Client: The target is a SET domain-containing protein from Actinomycetes.

Target sequence: MLTKGIDIRASRTHNVGLFATEPLPAGTVVWLPCTKCSRWSREEVAALPEDRFASLDTYGHLLADGSLLLPCLGAYLMNHSCEANVLDFGLDFGVAVRDIAPGEEVTCDYATFAEDHGWSMACHCRSPRCRGTITTDEGRSPGLRQQWSTTVERALPRIAAVPQPLHDVLTALSEPYRRVLRGLTTLGEVSTGAAVHAPAFAAAGWSPPA

Starting binder: SAPEELKEILEEAVEEGEIENSRDLKDYIEDKIDVGEILSEDGGKMTVEEFSSVLLEIVNILQ

All structures and outcomes here are model predictions, untested by experiment.

The first mutant combines S22F, L56A and V59A. In the binder's second helix, Ser22 hydrogen-bonds to the target's Ile8 backbone; in its third, Leu56 and Val59 lie against the target patch around Val16. What happens to predicted affinity?

Consultant: It falls, and the model cannot place the binder reliably. The alanines remove hydrophobic surface and phenylalanine may crowd the target's strand, but these effects cannot be separated.

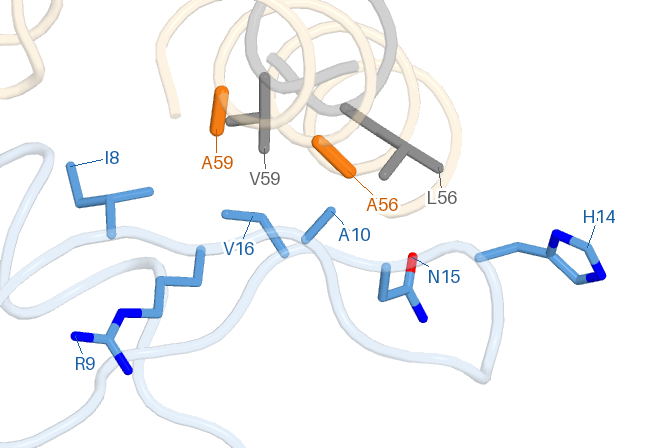
L56A and V59A beside target Arg9, Ala10 and Val16, with old side chains gray, new ones orange and target residues blue. The close-ups each come from a single predicted structure, whose polar contacts are dashed; only those that persist from model to model count as bonds in the text.

Client: Do L25R, D31E and F51Q leave binding intact? Binder Leu25 has no lasting target contact, Asp31 grazes target Lys36, and Phe51 rests on target Tyr76.

Consultant: No, they impair predicted binding, leaving the pose uncertain. Making two hydrophobic helix positions polar may weaken both fold and interface.

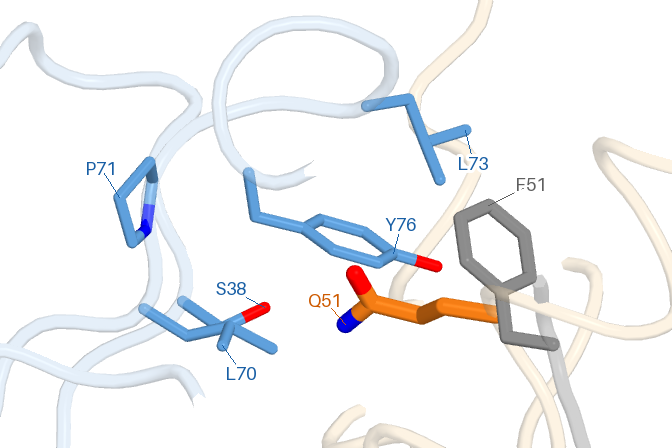
F51Q near target Leu73 and Tyr76.

Client: True or false: S22G, R23E, L39F and L55I weaken binding. Besides Ser22's bond, binder Arg23 skims target Asp7, loop residue Leu39 skims target Trp40, Arg52 and Leu70, and Leu55 meets target Val16 and Leu77.

Consultant: False, predicted binding becomes far stronger, and this is now the working design. Gly22 bonds backbone to backbone with target Ile8, and Glu23 bonds to the target's Gly5 backbone. Phe39 covers target Leu73 and Tyr76, while Ile55 meets Ile8 and Val16. Closer fit along the strand and better hydrophobic burial may both contribute.

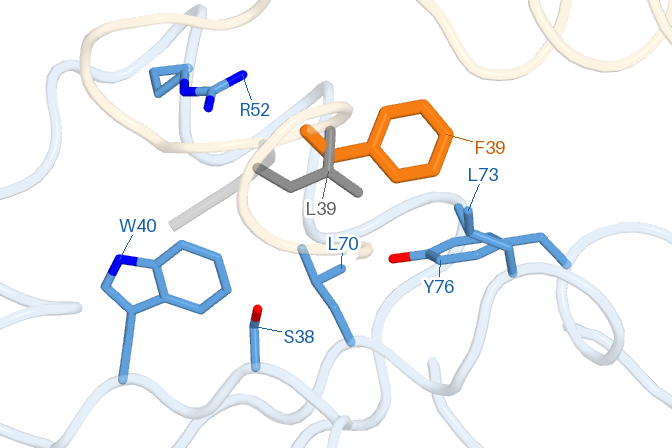
L39F among target Trp40, Leu73 and Tyr76.

Client: Is binding better after G22S, V35I, F39L and I55L, or not? Three undo replacements just described, and the binder's loop residue Val35 touches target Leu73.

Consultant: Not. It's predicted to be far worse. Binder Ile35 and Leu39 both lack the Leu73 contact, and Leu55 loses target Ile8. Glu23 remains but loses its strand contacts, suggesting it depends on the surrounding fit.

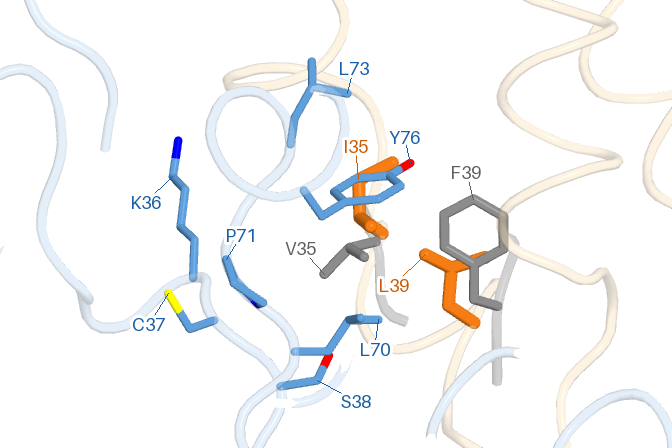
F39L and V35I near target Leu70, Leu73 and Tyr76.

Client: Would you expect L25A to loosen the hold? In the working design, binder Leu25 leans on target Ile8.

Consultant: Yes, the modelled hold loosens greatly. Alanine scarcely reaches Ile8, probably leaving a hydrophobic gap.

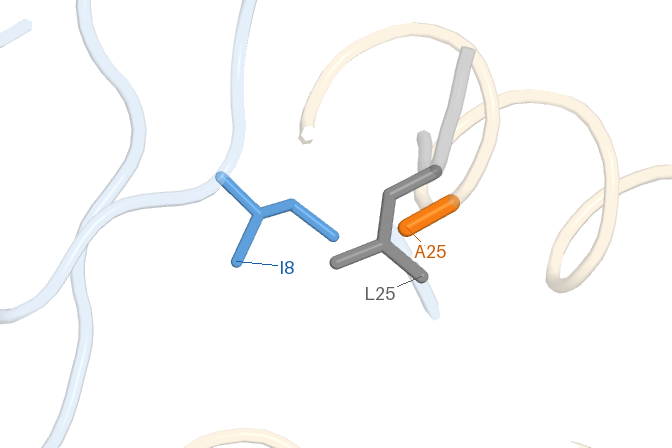
L25A beside target Ile8.

Client: True or false: E23L strengthens binding. Binder Glu23 bonds to the target's Gly5 backbone and lies along Ile6 and Asp7.

Consultant: False; predicted binding gets much weaker. Leucine only brushes those residues. Its side chain cannot hydrogen-bond, which likely suits an exposed strand edge poorly.

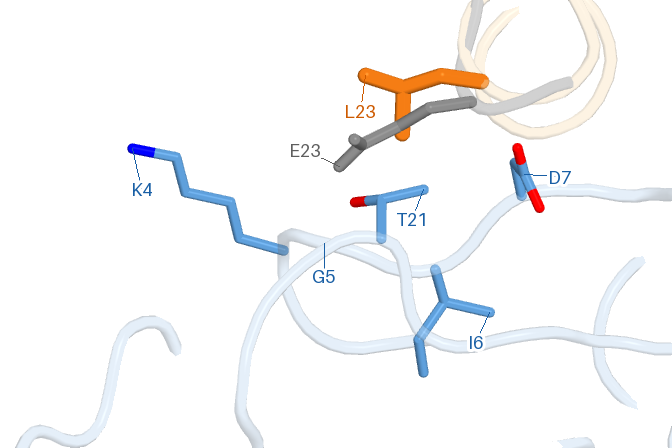
E23L beside target Gly5, Ile6 and Asp7.

Client: What happens to affinity with G22F? Binder Gly22 makes the backbone bond to target Ile8.

Consultant: Computed affinity drops sharply, and no dependable pose emerges. Such a close backbone approach probably has room for glycine, or perhaps serine, but not a ring.

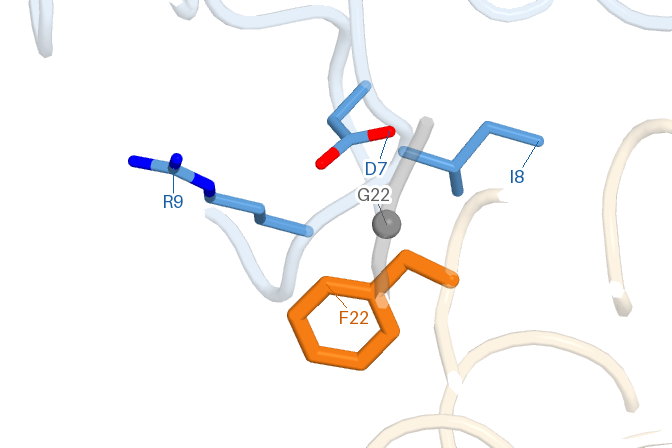
G22F beside target Asp7, Ile8 and Arg9.

Client: Do K32I, I38M, E41K and L56I leave binding intact? Binder Lys32 grazes target Lys36, Ile38 contacts Leu73, Glu41 meets Trp40 and Arg52, and Leu56 covers Ala10, Asn15 and Val16.

Consultant: No, predicted binding suffers badly. Lys41 gains a salt bridge to target Glu44, but Met38 nearly leaves Leu73, Ile56 loses Ala10, and Ile32 finds no partner. Lost packing may outweigh an exposed charge pair.

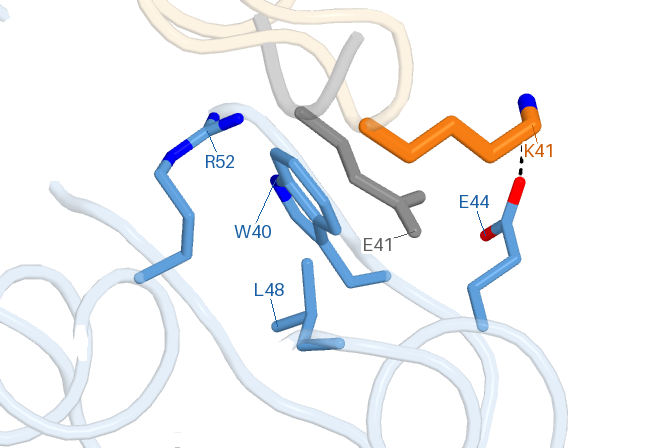
E41K near target Trp40, Glu44 and Arg52.

Client: True or false: K26E, F39Y and E49D weaken binding. Binder Lys26 spans target Leu2, Ile6 and Ile8 and bonds to Thr3's backbone; Phe39 covers target Leu73 and Tyr76; Glu49 skims Asn15.

Consultant: True, it becomes much weaker in the model. Glu26 loses Ile6 and the Thr3 bond, Tyr39 leaves the hydrophobic patch, and Asp49 stays peripheral. Glutamate cannot donate a hydrogen bond as lysine does, and tyrosine's hydroxyl may resist burial.

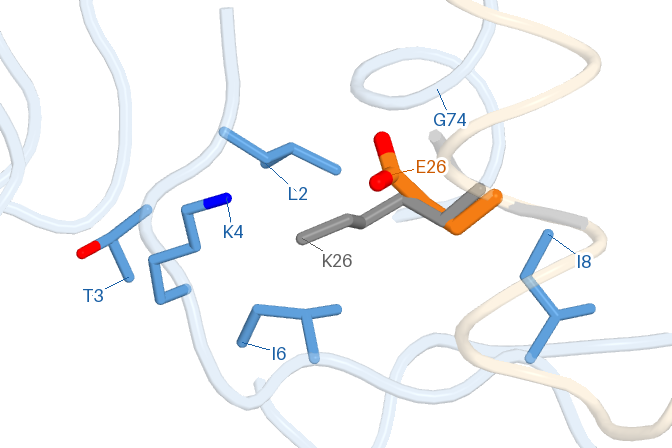
K26E near target Leu2, Thr3 and Ile6.

Client: Is binding better after V48L, or not? Binder Val48, in the third helix, sits against target Tyr59 and Tyr76.

Consultant: Better, yes, by prediction, so the working design takes Leu48. It keeps both tyrosines and adds a backbone hydrogen bond to Tyr59, while binder Val35 reaches Tyr76 and Phe39 reaches Tyr59. The longer side chain seems to consolidate this cluster.

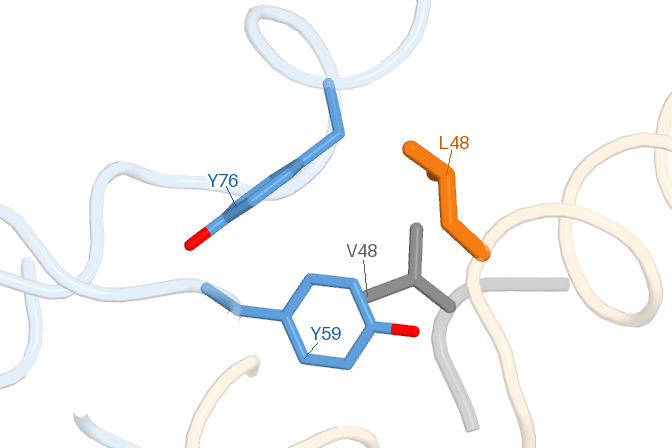
V48L beside target Tyr59 and Tyr76.

Client: Would you expect D42G, G44T, T47M and I55Y to loosen the hold? The first three binder positions lightly touch target Arg52, Ser55 and Tyr59, respectively; Ile55 meets Ile8 and Val16.

Consultant: Yes, it is predicted to loosen considerably. The loop replacements gain no firm contacts. Tyr55 trades target Ile8 for Leu73 and Leu77, while binder Ile38 and Phe39 lose Leu73, so the ring may be displacing them.

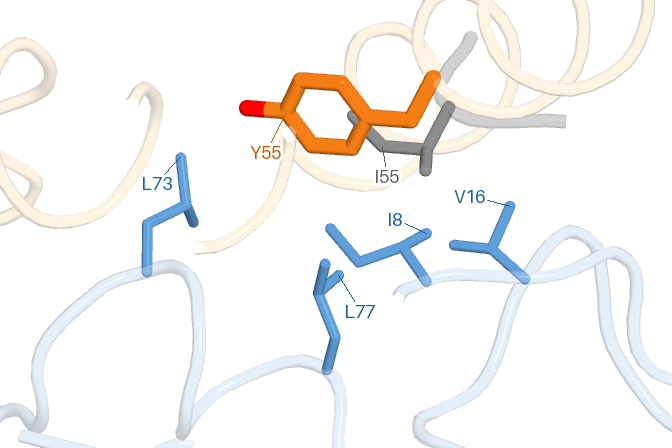
I55Y among target Ile8, Val16, Leu73 and Leu77.

Client: True or false: G36E, E41P and G44P strengthen binding. These binder loop residues currently just brush the target: Gly36 at Ser38 and Leu70, Glu41 at Arg52, and Gly44 at Ser55.

Consultant: True, predicted binding improves, and all three join the working design. Glu36 hydrogen-bonds to target Ser38 and Trp40, Pro41 nestles against Trp40, Leu68 and Leu70, and Pro44 meets Tyr59. Prolines may also stiffen the loop, though the credit cannot be divided.

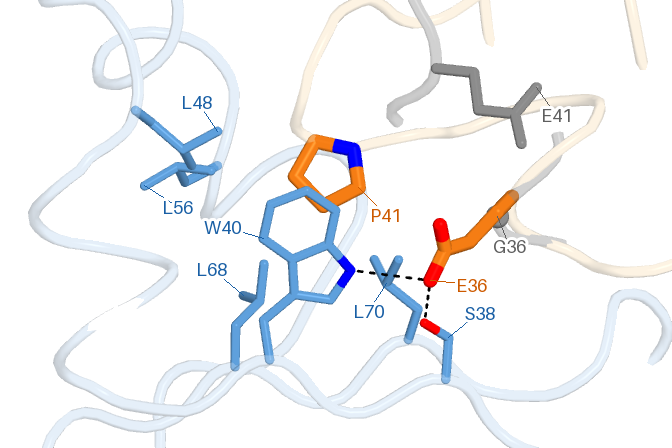
E41P and G36E near target Ser38, Trp40 and Leu70, with the old binder laid onto the new pose.

Client: What happens to affinity with I29E? Binder Ile29, in the second helix, rests on target Leu73.

Consultant: Predicted affinity falls steeply, and the binder's placement becomes unreliable. Burying a charge against leucine is probably costly.

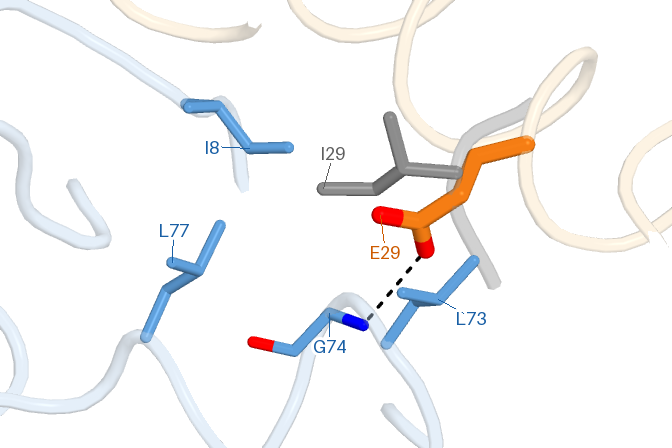
I29E near target Ile8, Leu73 and Leu77.

Client: Do I29W, V35L, M46L and F51Y leave binding intact? Binder Ile29, Val35 and Phe51 all contact target Leu73, with Val35 also reaching Leu70 and Tyr76, and Phe51 reaching Leu77. Met46 grazes target Tyr59.

Consultant: No, modelled binding is heavily impaired. Trp29 keeps Leu73 and Tyr51 bonds to its backbone, but Leu35 loses Leu70 and Tyr76, and Leu46 makes no lasting contact. Three enlarged side chains may overfill the space around Leu73.

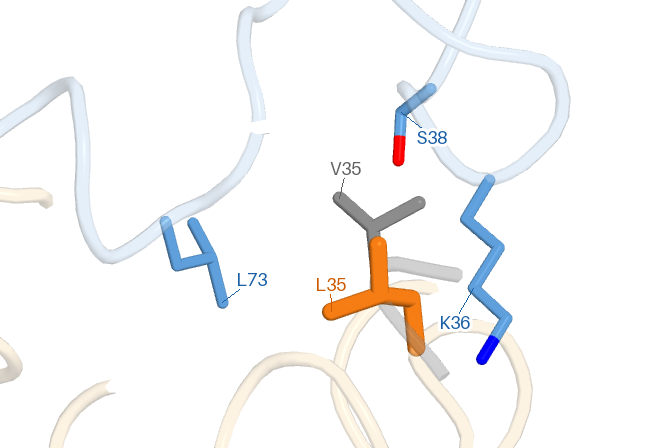
V35L near target Ser38 and Leu73, with the old binder laid onto the new pose.

Client: True or false: E23P, S40D, D42E and L48Y weaken binding. Binder Glu23 holds the target's Gly5 backbone, Ser40 skims Trp40, Asp42's backbone bonds to Arg52, and Leu48 meets Tyr59 and Tyr76.

Consultant: True, it is computed to be far weaker. Tyr48 adds target His14 and a bond to Tyr76's backbone, and Asp40 stays marginal, but the bonds from binder positions 22, 23 and 42 disappear. Proline, which lacks a backbone NH, may disturb the fit along the strand.

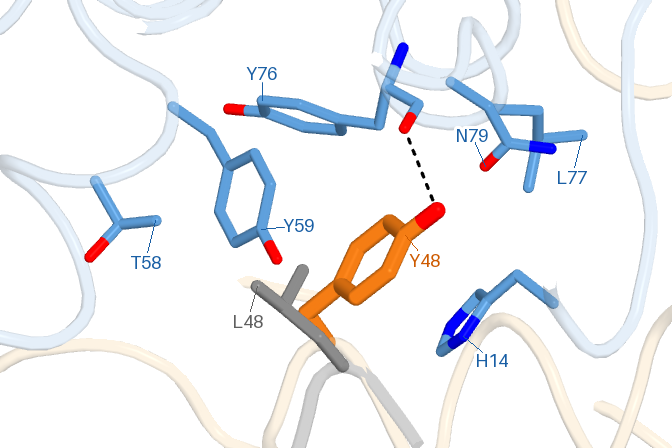
L48Y near target His14, Tyr59 and Tyr76.

Client: Is binding better after P41K, L56D and V59F, or not? Binder Pro41 sits on target Trp40, Leu68 and Leu70, Leu56 on Ala10, Asn15 and Val16, and Val59 on Ile8 and Arg9.

Consultant: Not. It's predicted to be much worse, without a trustworthy pose. Charges on two largely hydrophobic patches could explain that, as could crowding by Phe59.

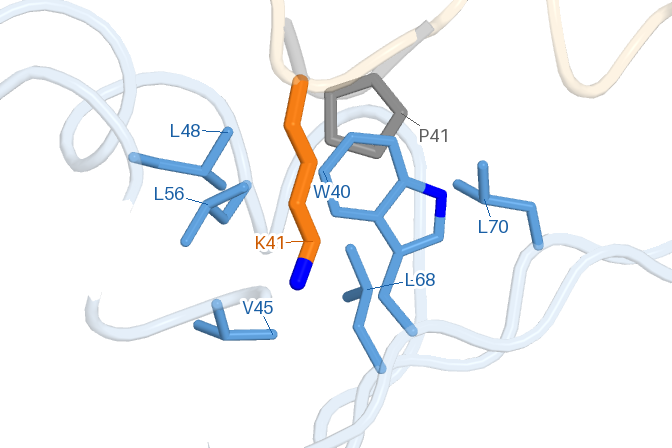
P41K near target Trp40, Leu68 and Leu70, with the mutant laid onto the earlier design's pose.

Client: Would you expect E36N to loosen the hold? Binder Glu36 lies against target Ser38 and Trp40 and hydrogen-bonds to both.

Consultant: No, the predicted hold is about the same, and the working design keeps Glu36. Asparagine preserves both bonds, suggesting that charge and length matter little here.

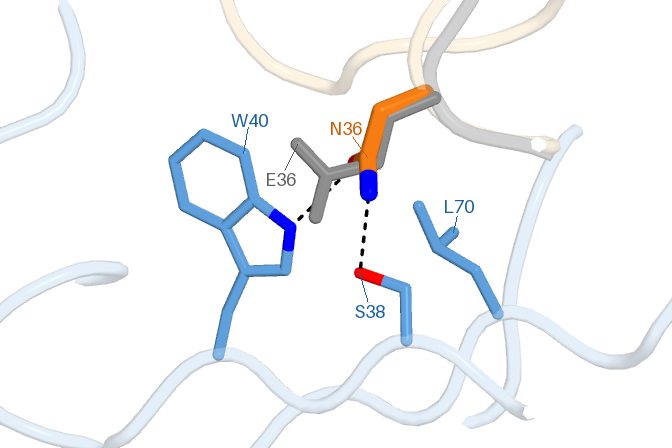
E36N beside target Ser38 and Trp40.

Client: True or false: K26R, I38Y and P44G strengthen binding. Binder Lys26 spans target Leu2, Thr3, Ile6 and Ile8, Ile38 touches Leu73, and Pro44 touches Tyr59.

Consultant: False; predicted binding gets far weaker. Arg26 swaps packing against Ile6 for a bond to its backbone, while Tyr38 and Gly44 lose their target contacts. The lost hydrophobic contact probably outweighs the added bond.

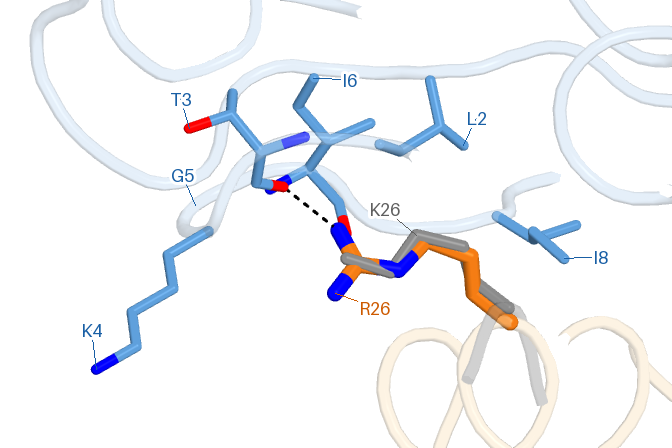
K26R near target Leu2, Thr3 and Ile6.

Client: Which design is best overall?

Consultant: The one carrying S22G, R23E, G36E, L39F, E41P, G44P, V48L and L55I. It is predicted to bind far better than the start, with a confidently modelled interface.

Final sequence: SAPEELKEILEEAVEEGEIENGEDLKDYIEDKIDVEEIFSPDGPKMTLEEFSSVILEIVNILQ

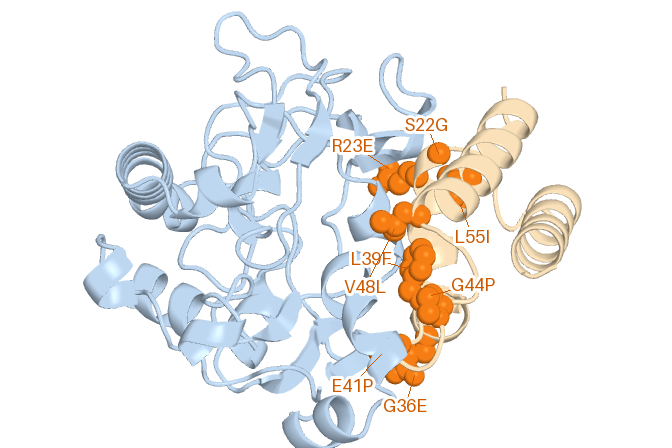
The final complex, with the target pale blue, the binder pale orange and side chains that differ from the start as orange spheres.

Client: What does this target want from a binder?

Consultant: Along the target's Leu2 to Ile8 stretch, the predictions favor binder Gly22 for a close backbone approach, Glu23 and Lys26 for hydrogen bonds, and Leu25 for packing. Around target Tyr59, Leu73 and Tyr76, they favor snug hydrophobic side chains: Ile29, Val35, Ile38, Phe39, Leu48 and Phe51. Binder Ile55, Leu56 and Val59 cover the patch around target Ile8 and Val16. The loop does well with glutamate or asparagine at 36 and prolines at 41 and 44.

The clearest things to avoid are bulk at binder position 22, leucine at 23, alanine at 25 and a negative charge at 29. Evidence from combined replacements is less certain, but it disfavors crowding target Leu73, putting charges on hydrophobic patches and trading close packing for an extra polar bond.